The target, an SCP-2 sterol transfer family protein from Gammaproteobacteria, posed a problem of mixed chemistry. Its helices presented methionine, phenylalanine and leucine side chains beside charged and polar loops, so an antibody Fv had to cover a greasy surface while accommodating its polar rim. All structures and binding outcomes here were computed, with no affinity measurements behind them.

Target sequence: MTKFDLLLVFMAGRMQYLSHHHAGFMAMLHNRQFVIQLQTSDMSSVRYFSIKNRRIRSHAQAHNKPDFSLSFKDADYAVKILSKATPMAFMKGMQEGNIKMEGDFGLLMWFNNAAKYLQPDVPKPVRQAIKWVKSQRQNKRQAA

Starting Fv, numbered sequentially along each chain: VH: DVQLQESGPSLVKPSQTLSLTCSVTGDSLNLIILSWIRKFPGNRLEYMGYVLLDGRTYYNPSLKSRISITRDTSKNQYYLDLNSVTTEDTATYYCANYGFDYWGQGTLVTVSA VL: DIVLTQSPATLSVTPGNSVSLSCRASQSRNNFLHWYQQKSHESPRLLIKAADERVSGIPSRFSGSGSGTDFTLSINSVETEDFGMYFCQQTYRKSITFGGGTKLEIK

The two are predicted to dock like this:
Amino acid sequence: MTKFDLLLVFMAGRMQYLSHHHAGFMAMLHNRQFVIQLQTSDMSSVRYFSIKNRRIRSHAQAHNKPDFSLSFKDADYAVKILSKATPMAFMKGMQEGNIKMEGDFGLLMWFNNAAKYLQPDVPKPVRQAIKWVKSQRQNKRQAA
Amino acid sequence: DVQLQESGPSLVKPSQTLSLTCSVTGDSLNLIILSWIRKFPGNRLEYMGYVLLDGRTYYNPSLKSRISITRDTSKNQYYLDLNSVTTEDTATYYCANYGFDYWGQGTLVTVSA
Amino acid sequence: DIVLTQSPATLSVTPGNSVSLSCRASQSRNNFLHWYQQKSHESPRLLIKAADERVSGIPSRFSGSGSGTDFTLSINSVETEDFGMYFCQQTYRKSITFGGGTKLEIK
């Protein structure tokens, strides 16, 4: 089991949780039916996510006909891109052939919006404390 | 932020090829797919097609024999070629990202003898 | 082929009144239906995406509703700056088409 496989399991569990507890994410499932698949190019890691009837189901296997798929050159690369989540890194991966998209490209936008709910963020109180500490260090260094 | 701007000739003779350039600045997942759209006299919009960063395309079936959409990612430029034009191809041509929240200003192309 | 039928074709309204614009799809589009405004001499402007999600910066008097085949754009208390063309667009299942448009004009 690779780090990518673990990330996919985390994504599946997180989306399942949000589908029952988060109104914004529940709205993204409303009136929607499709299958999205994430994989490595050699298929050593693969998982599909089935959205139907306001529910998300997921299986660690290839689907016969996913509506949209993202292929990454390998598992380590997939974790790097999905953890960074920067537009520039994703675009560069596409241009270099390290990321391939297939199917209904409108679902890329759905996936990008869904991914925002999965990204960890530095809590606001921690950010404020870091800023405060930096400002105090700056003031002390300017002592005349 | 993303900025798009169309450029090219404003007058093309019938039977010639209409060639336009879309110049793009900014980086965003919205730039993975670049679209061309045109607006006819009478205010009707027609989706013409798109190109992905990897070079794959989709073309409106009504245009499929005449249209080519290509890209040069090193210049952040995207190109529309429409062959064998007639006066019915007179329109304002736009480029836009796939999310369609960023559009160029449009360029009017008149096809006339 | 997916056909989007917008009605009415033209809608004359006095500023301050509220209006509803209809878009009907020939087959279900889920909620992959979007609304655009185009004023004279301007590029189209995305107002509503995914049937009911207002784009950042769009005034709250604009709202969208519907799913499947029947979609509505509502403008509450029309302002003079709102006159122009309104288009619906679908992007579901590898297909992208625009409706024929509704012209909103001053009465």

The starting design was the first reference, and each mutant was built on and compared with the best design so far.

## Mutant 1

Substituting heavy-chain leucine 31 to valine and aspartate 54 to serine greatly impaired predicted binding. The original residues had only grazed target Met91 and Met94, respectively. The mutant had no reliable modelled pose, and such marginal contacts did not explain the loss.

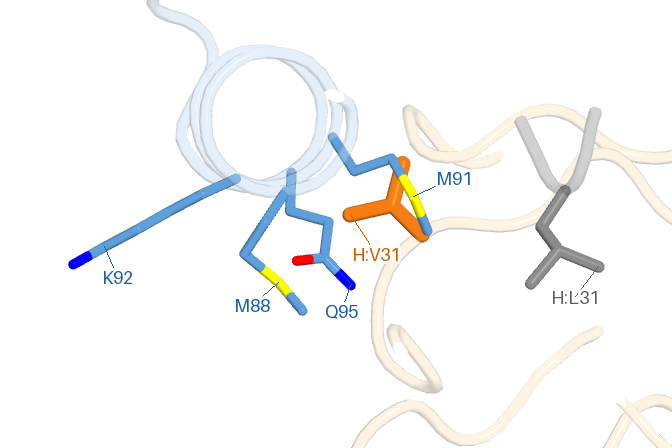
Heavy-chain leucine 31 to valine, overlaid on the reference pose near target Met88 and Met91, with the old side chain gray, the new orange and target residues blue. Each close-up shows one of several predicted models, with close polar atoms joined by dashes; the text goes by what most predictions agree on, which may be fewer bonds.

## Mutant 2

With heavy-chain tyrosine 50 to tryptophan and light-chain threonine 91 to histidine, the predicted hold was looser. Heavy-chain Tyr50 had rested against target Phe105, while light-chain Thr91 brushed target Asp104. Either larger ring may have fitted poorly, but the mutant's placement was uncertain.

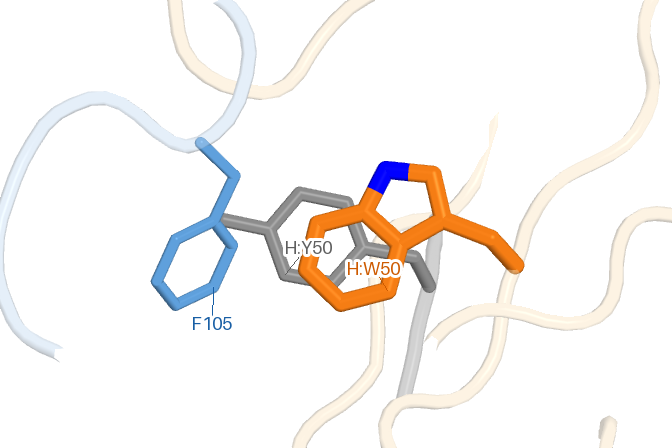
Heavy-chain tyrosine 50 to tryptophan, beside target Phe105.

## Mutant 3

For heavy-chain leucine 29 to histidine and tyrosine 50 to phenylalanine, with light-chain threonine 91 to asparagine, predicted affinity was severely compromised. Heavy-chain Leu29, in the first binding loop, had lain against target Pro87, Phe90 and Asn112. Polar histidine plausibly suited this largely nonpolar patch less well, although no dependable pose emerged and no substitution was isolated.

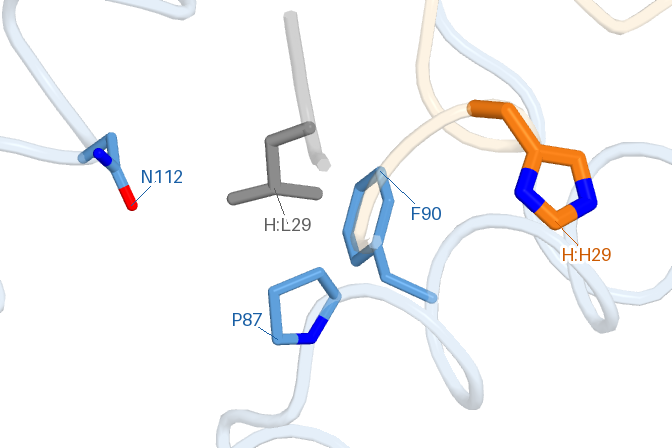
Heavy-chain leucine 29 to histidine, overlaid on the reference pose by target Pro87, Phe90 and Asn112.

## Mutant 4

The mutant combining heavy-chain serine 28 to arginine, leucine 29 to serine, tyrosine 50 to lysine and aspartate 54 to glycine trailed far behind the reference in predicted binding. No convincing pose was found. Heavy-chain positions 29 and 50 had covered target Phe90 and Phe105, and a small hydroxyl and a charged amine were probably poor replacements.

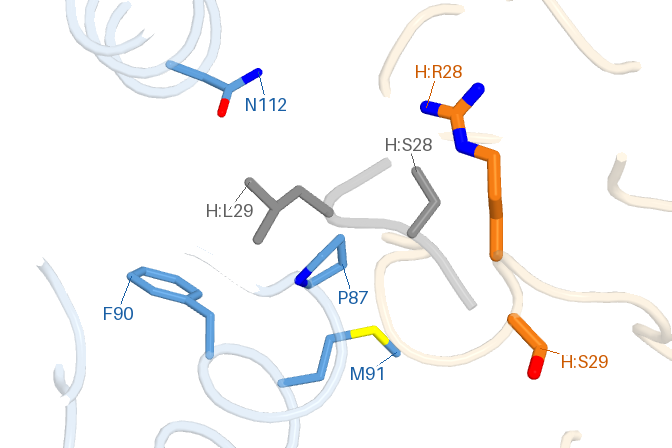
Heavy-chain leucine 29 to serine and serine 28 to arginine, overlaid on the reference pose near target Pro87, Phe90 and Met91.

## Mutant 5

Introducing heavy-chain serine 28 to lysine, leucine 52 to phenylalanine and tyrosine 98 to aspartate, with light-chain arginine 93 to serine, sharply weakened predicted binding. Heavy-chain Leu52 and Tyr98 had flanked target Phe105, and light-chain Arg93 had formed a salt bridge with target Asp67. Placing a carboxylate beside an aromatic ring and removing that ion pair could both have been costly, but the pose was unresolved.

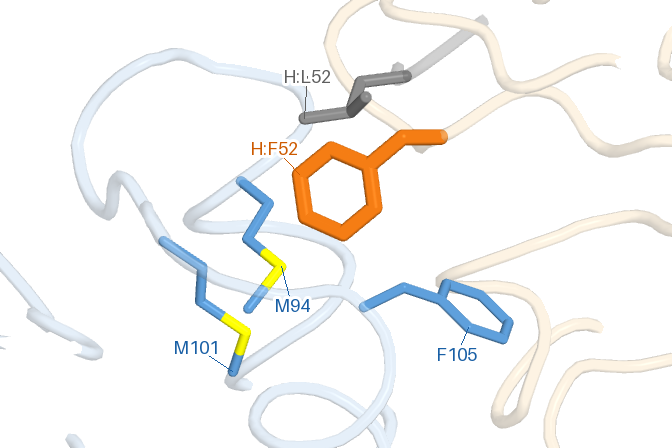
Heavy-chain leucine 52 to phenylalanine, with target Met94, Met101 and Phe105.

## Mutant 6

With heavy-chain isoleucine 33 to leucine and light-chain serine 95 to threonine, the predicted hold was tighter. Heavy-chain Leu33 kept the contact with target Phe105, and neither residue at light-chain position 95 engaged the target steadily. Heavy-chain Tyr98 gained a hydrogen bond to the target Gly106 backbone and light-chain Phe32 met target Asp104, while heavy-chain Ile32 left target Met91. The benefit may therefore have been indirect. This mutant became the reference.

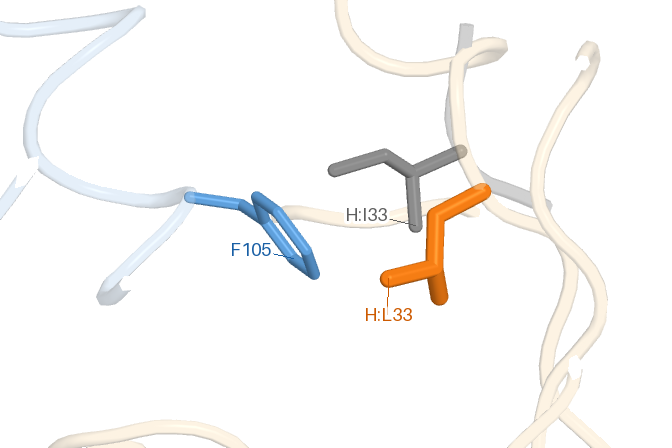
Heavy-chain isoleucine 33 to leucine, against target Phe105.

## Mutant 7

For heavy-chain leucine 31 to valine, leucine 53 to methionine and arginine 56 to lysine, with light-chain alanine 50 to serine, predicted affinity fell steeply. Heavy-chain Leu53 had contacted target Met91 and Gln95, while heavy-chain Arg56 bonded to both target Glu102 and the Met101 backbone. Lysine retains the charge but may bridge two partners less readily than arginine. Without a trustworthy pose, the cause remained open.

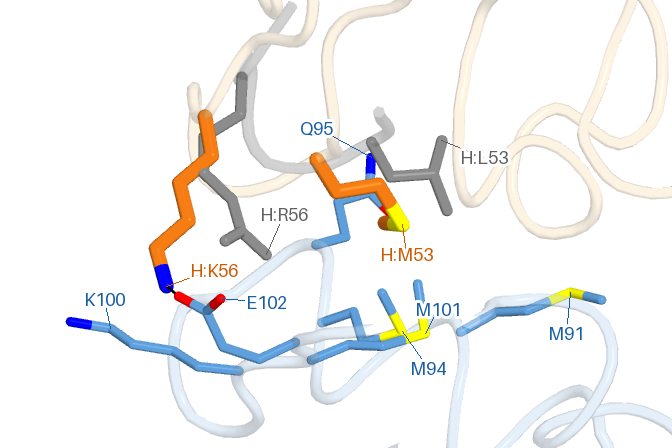
Heavy-chain leucine 53 to methionine and arginine 56 to lysine, near target Met91, Gln95, Met101 and Glu102.

## Mutant 8

The mutant with light-chain tyrosine 92 to threonine and lysine 94 to glycine surpassed the reference in predicted binding. Position 92 remained peripheral, and glycine gave up a salt bridge to target Glu102, only skimming target residues 103 to 105. However, light-chain Asn30 exchanged a hydrogen bond to the target Gln33 backbone for one to Asp104, light-chain Phe32 reached target Gly106, and heavy-chain Leu53 reached target Met94. Smaller side chains perhaps let the loops settle better. Both substitutions were carried forward.

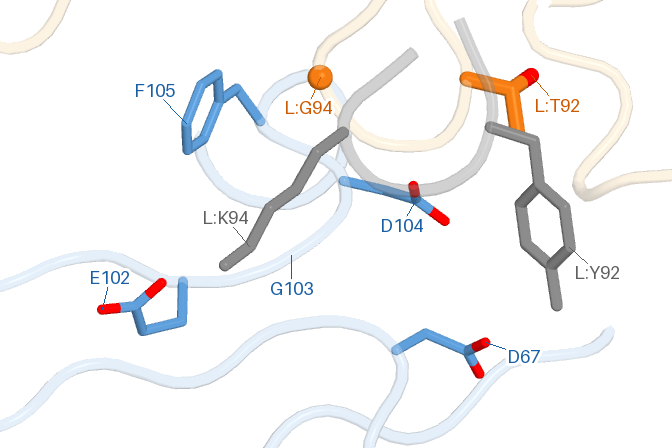
Light-chain lysine 94 to glycine and tyrosine 92 to threonine, near target Asp67, Glu102 and Asp104.

## Mutant 9

Introducing heavy-chain glycine 99 to proline and light-chain threonine 92 to tyrosine greatly impaired predicted binding and left no credible pose. Heavy-chain Gly99 had made no steady target contact. Since earlier references had carried the tyrosine, the likelier cause was proline constraining the third heavy-chain loop.

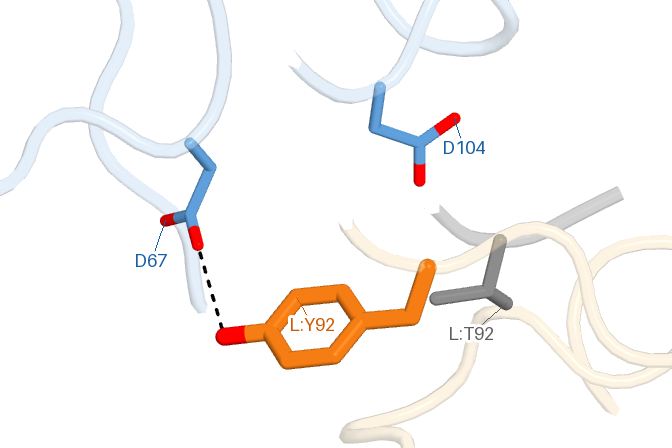
Light-chain threonine 92 to tyrosine, near target Asp67 and Asp104.

## Mutant 10

With heavy-chain leucine 31 to tryptophan and tyrosine 98 to leucine, plus light-chain asparagine 30 to phenylalanine and phenylalanine 32 to lysine, the predicted hold was much looser. Heavy-chain Trp31 still met target Met91, and heavy-chain Leu98 kept nonpolar contacts but lost the hydrogen bond to target Gly106. Light-chain Phe30 lost the bond to target Asp104. Light-chain Lys32 paired with that aspartate but lay near target Arg32, where repulsion may have offset the gain.

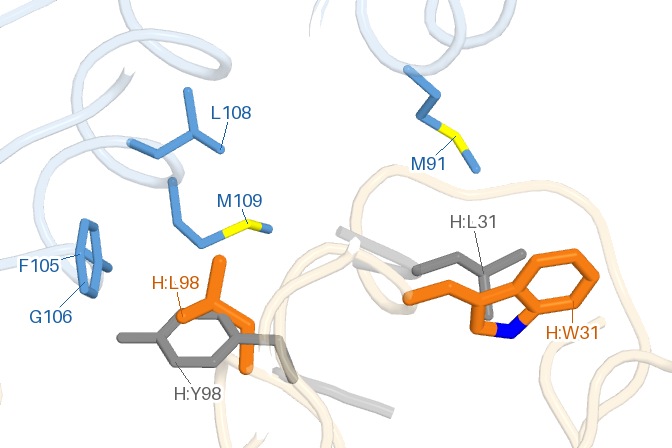
Heavy-chain tyrosine 98 to leucine and leucine 31 to tryptophan, with target Met91, Phe105, Leu108 and Met109.

## Mutant 11

For light-chain asparagine 31 to valine and phenylalanine 32 to leucine, predicted affinity was badly compromised. The asparagine had hydrogen-bonded to target Asn31, and the ring had covered target Gly106 and Leu107. Valine's side chain cannot form such bonds and leucine offers less surface, but the uncertain pose implicated neither individually.

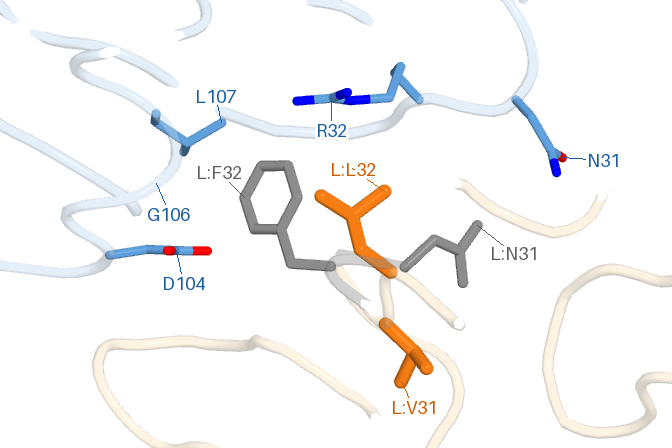
Light-chain phenylalanine 32 to leucine and asparagine 31 to valine, near target Asn31, Gly106 and Leu107.

## Mutant 12

The mutant with heavy-chain isoleucine 32 to valine, plus light-chain asparagine 31 to threonine and threonine 92 to tyrosine, exceeded the reference in predicted binding. Heavy-chain Val32 stayed among target Phe90, Met94, Met101 and Leu108, relinquishing Met109. Light-chain Thr31 lost the hydrogen bonds to target Asn31, but light-chain Asp52 supplied one, suggesting compensation. Light-chain Gly94 replaced Asn30 in bonding to target Asp104, while light-chain Asn30 returned to target Gln33. All three substitutions were kept, and the tolerated, still peripheral tyrosine strengthened the case against proline in mutant 9.

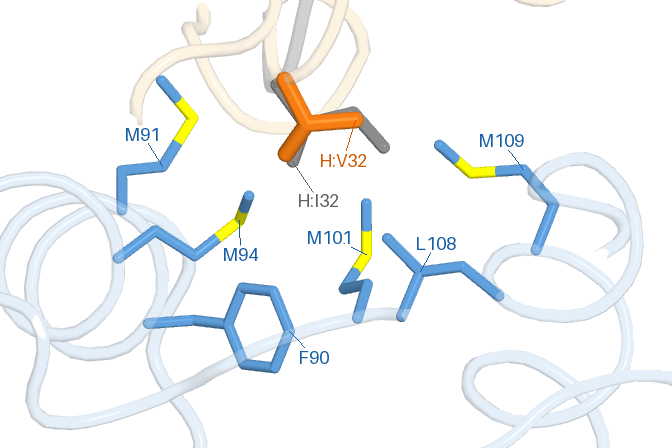
Heavy-chain isoleucine 32 to valine, among target Phe90, Met94, Met101 and Leu108.

## Mutant 13

Introducing heavy-chain leucine 29 to phenylalanine, asparagine 30 to serine, leucine 33 to alanine and tyrosine 98 to leucine improved predicted binding. Heavy-chain Phe29 retained leucine's contacts and extended to target Ala85 and Thr86, while heavy-chain Ser30 settled against target Met109. Heavy-chain Ala33 withdrew from target Phe105, and heavy-chain Leu98 touched target Phe105 and Met109 without tyrosine's hydrogen bond. Broader coverage of the helical surface may have outweighed these losses, though no substitution was tested alone. This mutant became the reference.

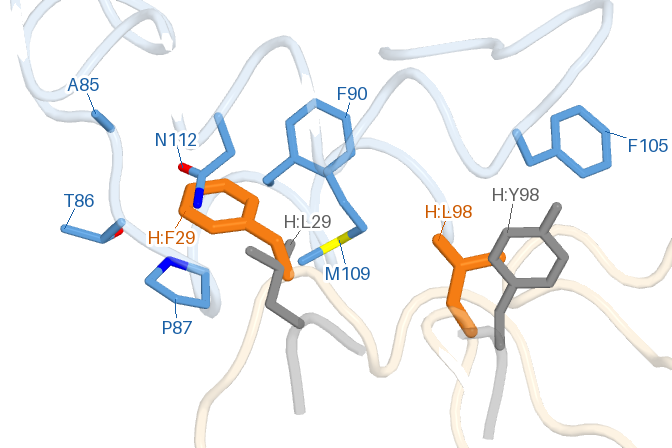
Heavy-chain leucine 29 to phenylalanine and tyrosine 98 to leucine, with target Ala85, Pro87, Phe90, Phe105 and Met109.

## Mutant 14

With light-chain lysine 49 to arginine and alanine 50 to proline, the predicted hold was looser. Light-chain Arg49 made no steady contact, and the backbone hydrogen bond from light-chain position 50 to target Arg32 disappeared. So did the salt bridge between light-chain Asp52 and that arginine, and the bond from light-chain Gly94 to target Asp104. Proline's rigid ring may have disturbed the loop.

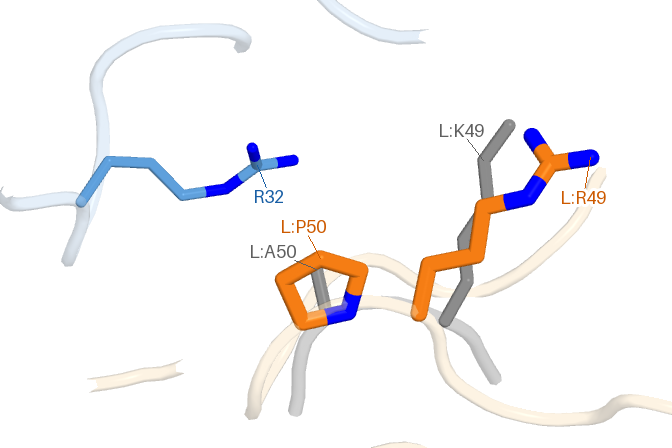
Light-chain alanine 50 to proline and lysine 49 to arginine, beside target Arg32.

## What the target asked of a binder

Mutant 13 was the best design, with a confidently modelled interface and predicted binding far better than at the start.

Final Fv: VH: DVQLQESGPSLVKPSQTLSLTCSVTGDSFSLVALSWIRKFPGNRLEYMGYVLLDGRTYYNPSLKSRISITRDTSKNQYYLDLNSVTTEDTATYYCANLGFDYWGQGTLVTVSA VL: DIVLTQSPATLSVTPGNSVSLSCRASQSRNTFLHWYQQKSHESPRLLIKAADERVSGIPSRFSGSGSGTDFTLSINSVETEDFGMYFCQQTYRGTITFGGGTKLEIK

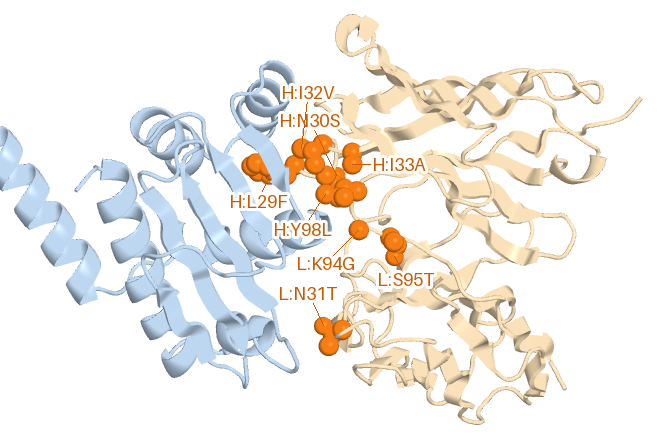
The final complex, with the target pale blue, the binder pale orange and side chains differing from the start as orange spheres.

The predictions favored a nonpolar core. It comprised a large hydrophobic residue at heavy-chain position 29 against target Pro87 and Phe90, aliphatic residues at heavy-chain positions 32 and 53 by target Met94, and heavy-chain Tyr50, Leu52 and Leu98 around target Phe105. Light-chain Phe32 covered target Leu107.

At the rim, they favored complementary polar groups: heavy-chain Arg56 for target Glu102, light-chain Asp52 and Glu53 for target Arg32, and the backbone of light-chain Arg93 and Gly94 for target Asp104. Because substitutions came in groups, the warnings remained inferences. The predictions disfavored polar residues at heavy-chain position 29, charges beside target Phe105, loss of the ring at light-chain position 32, and proline at heavy-chain position 99 or light-chain position 50.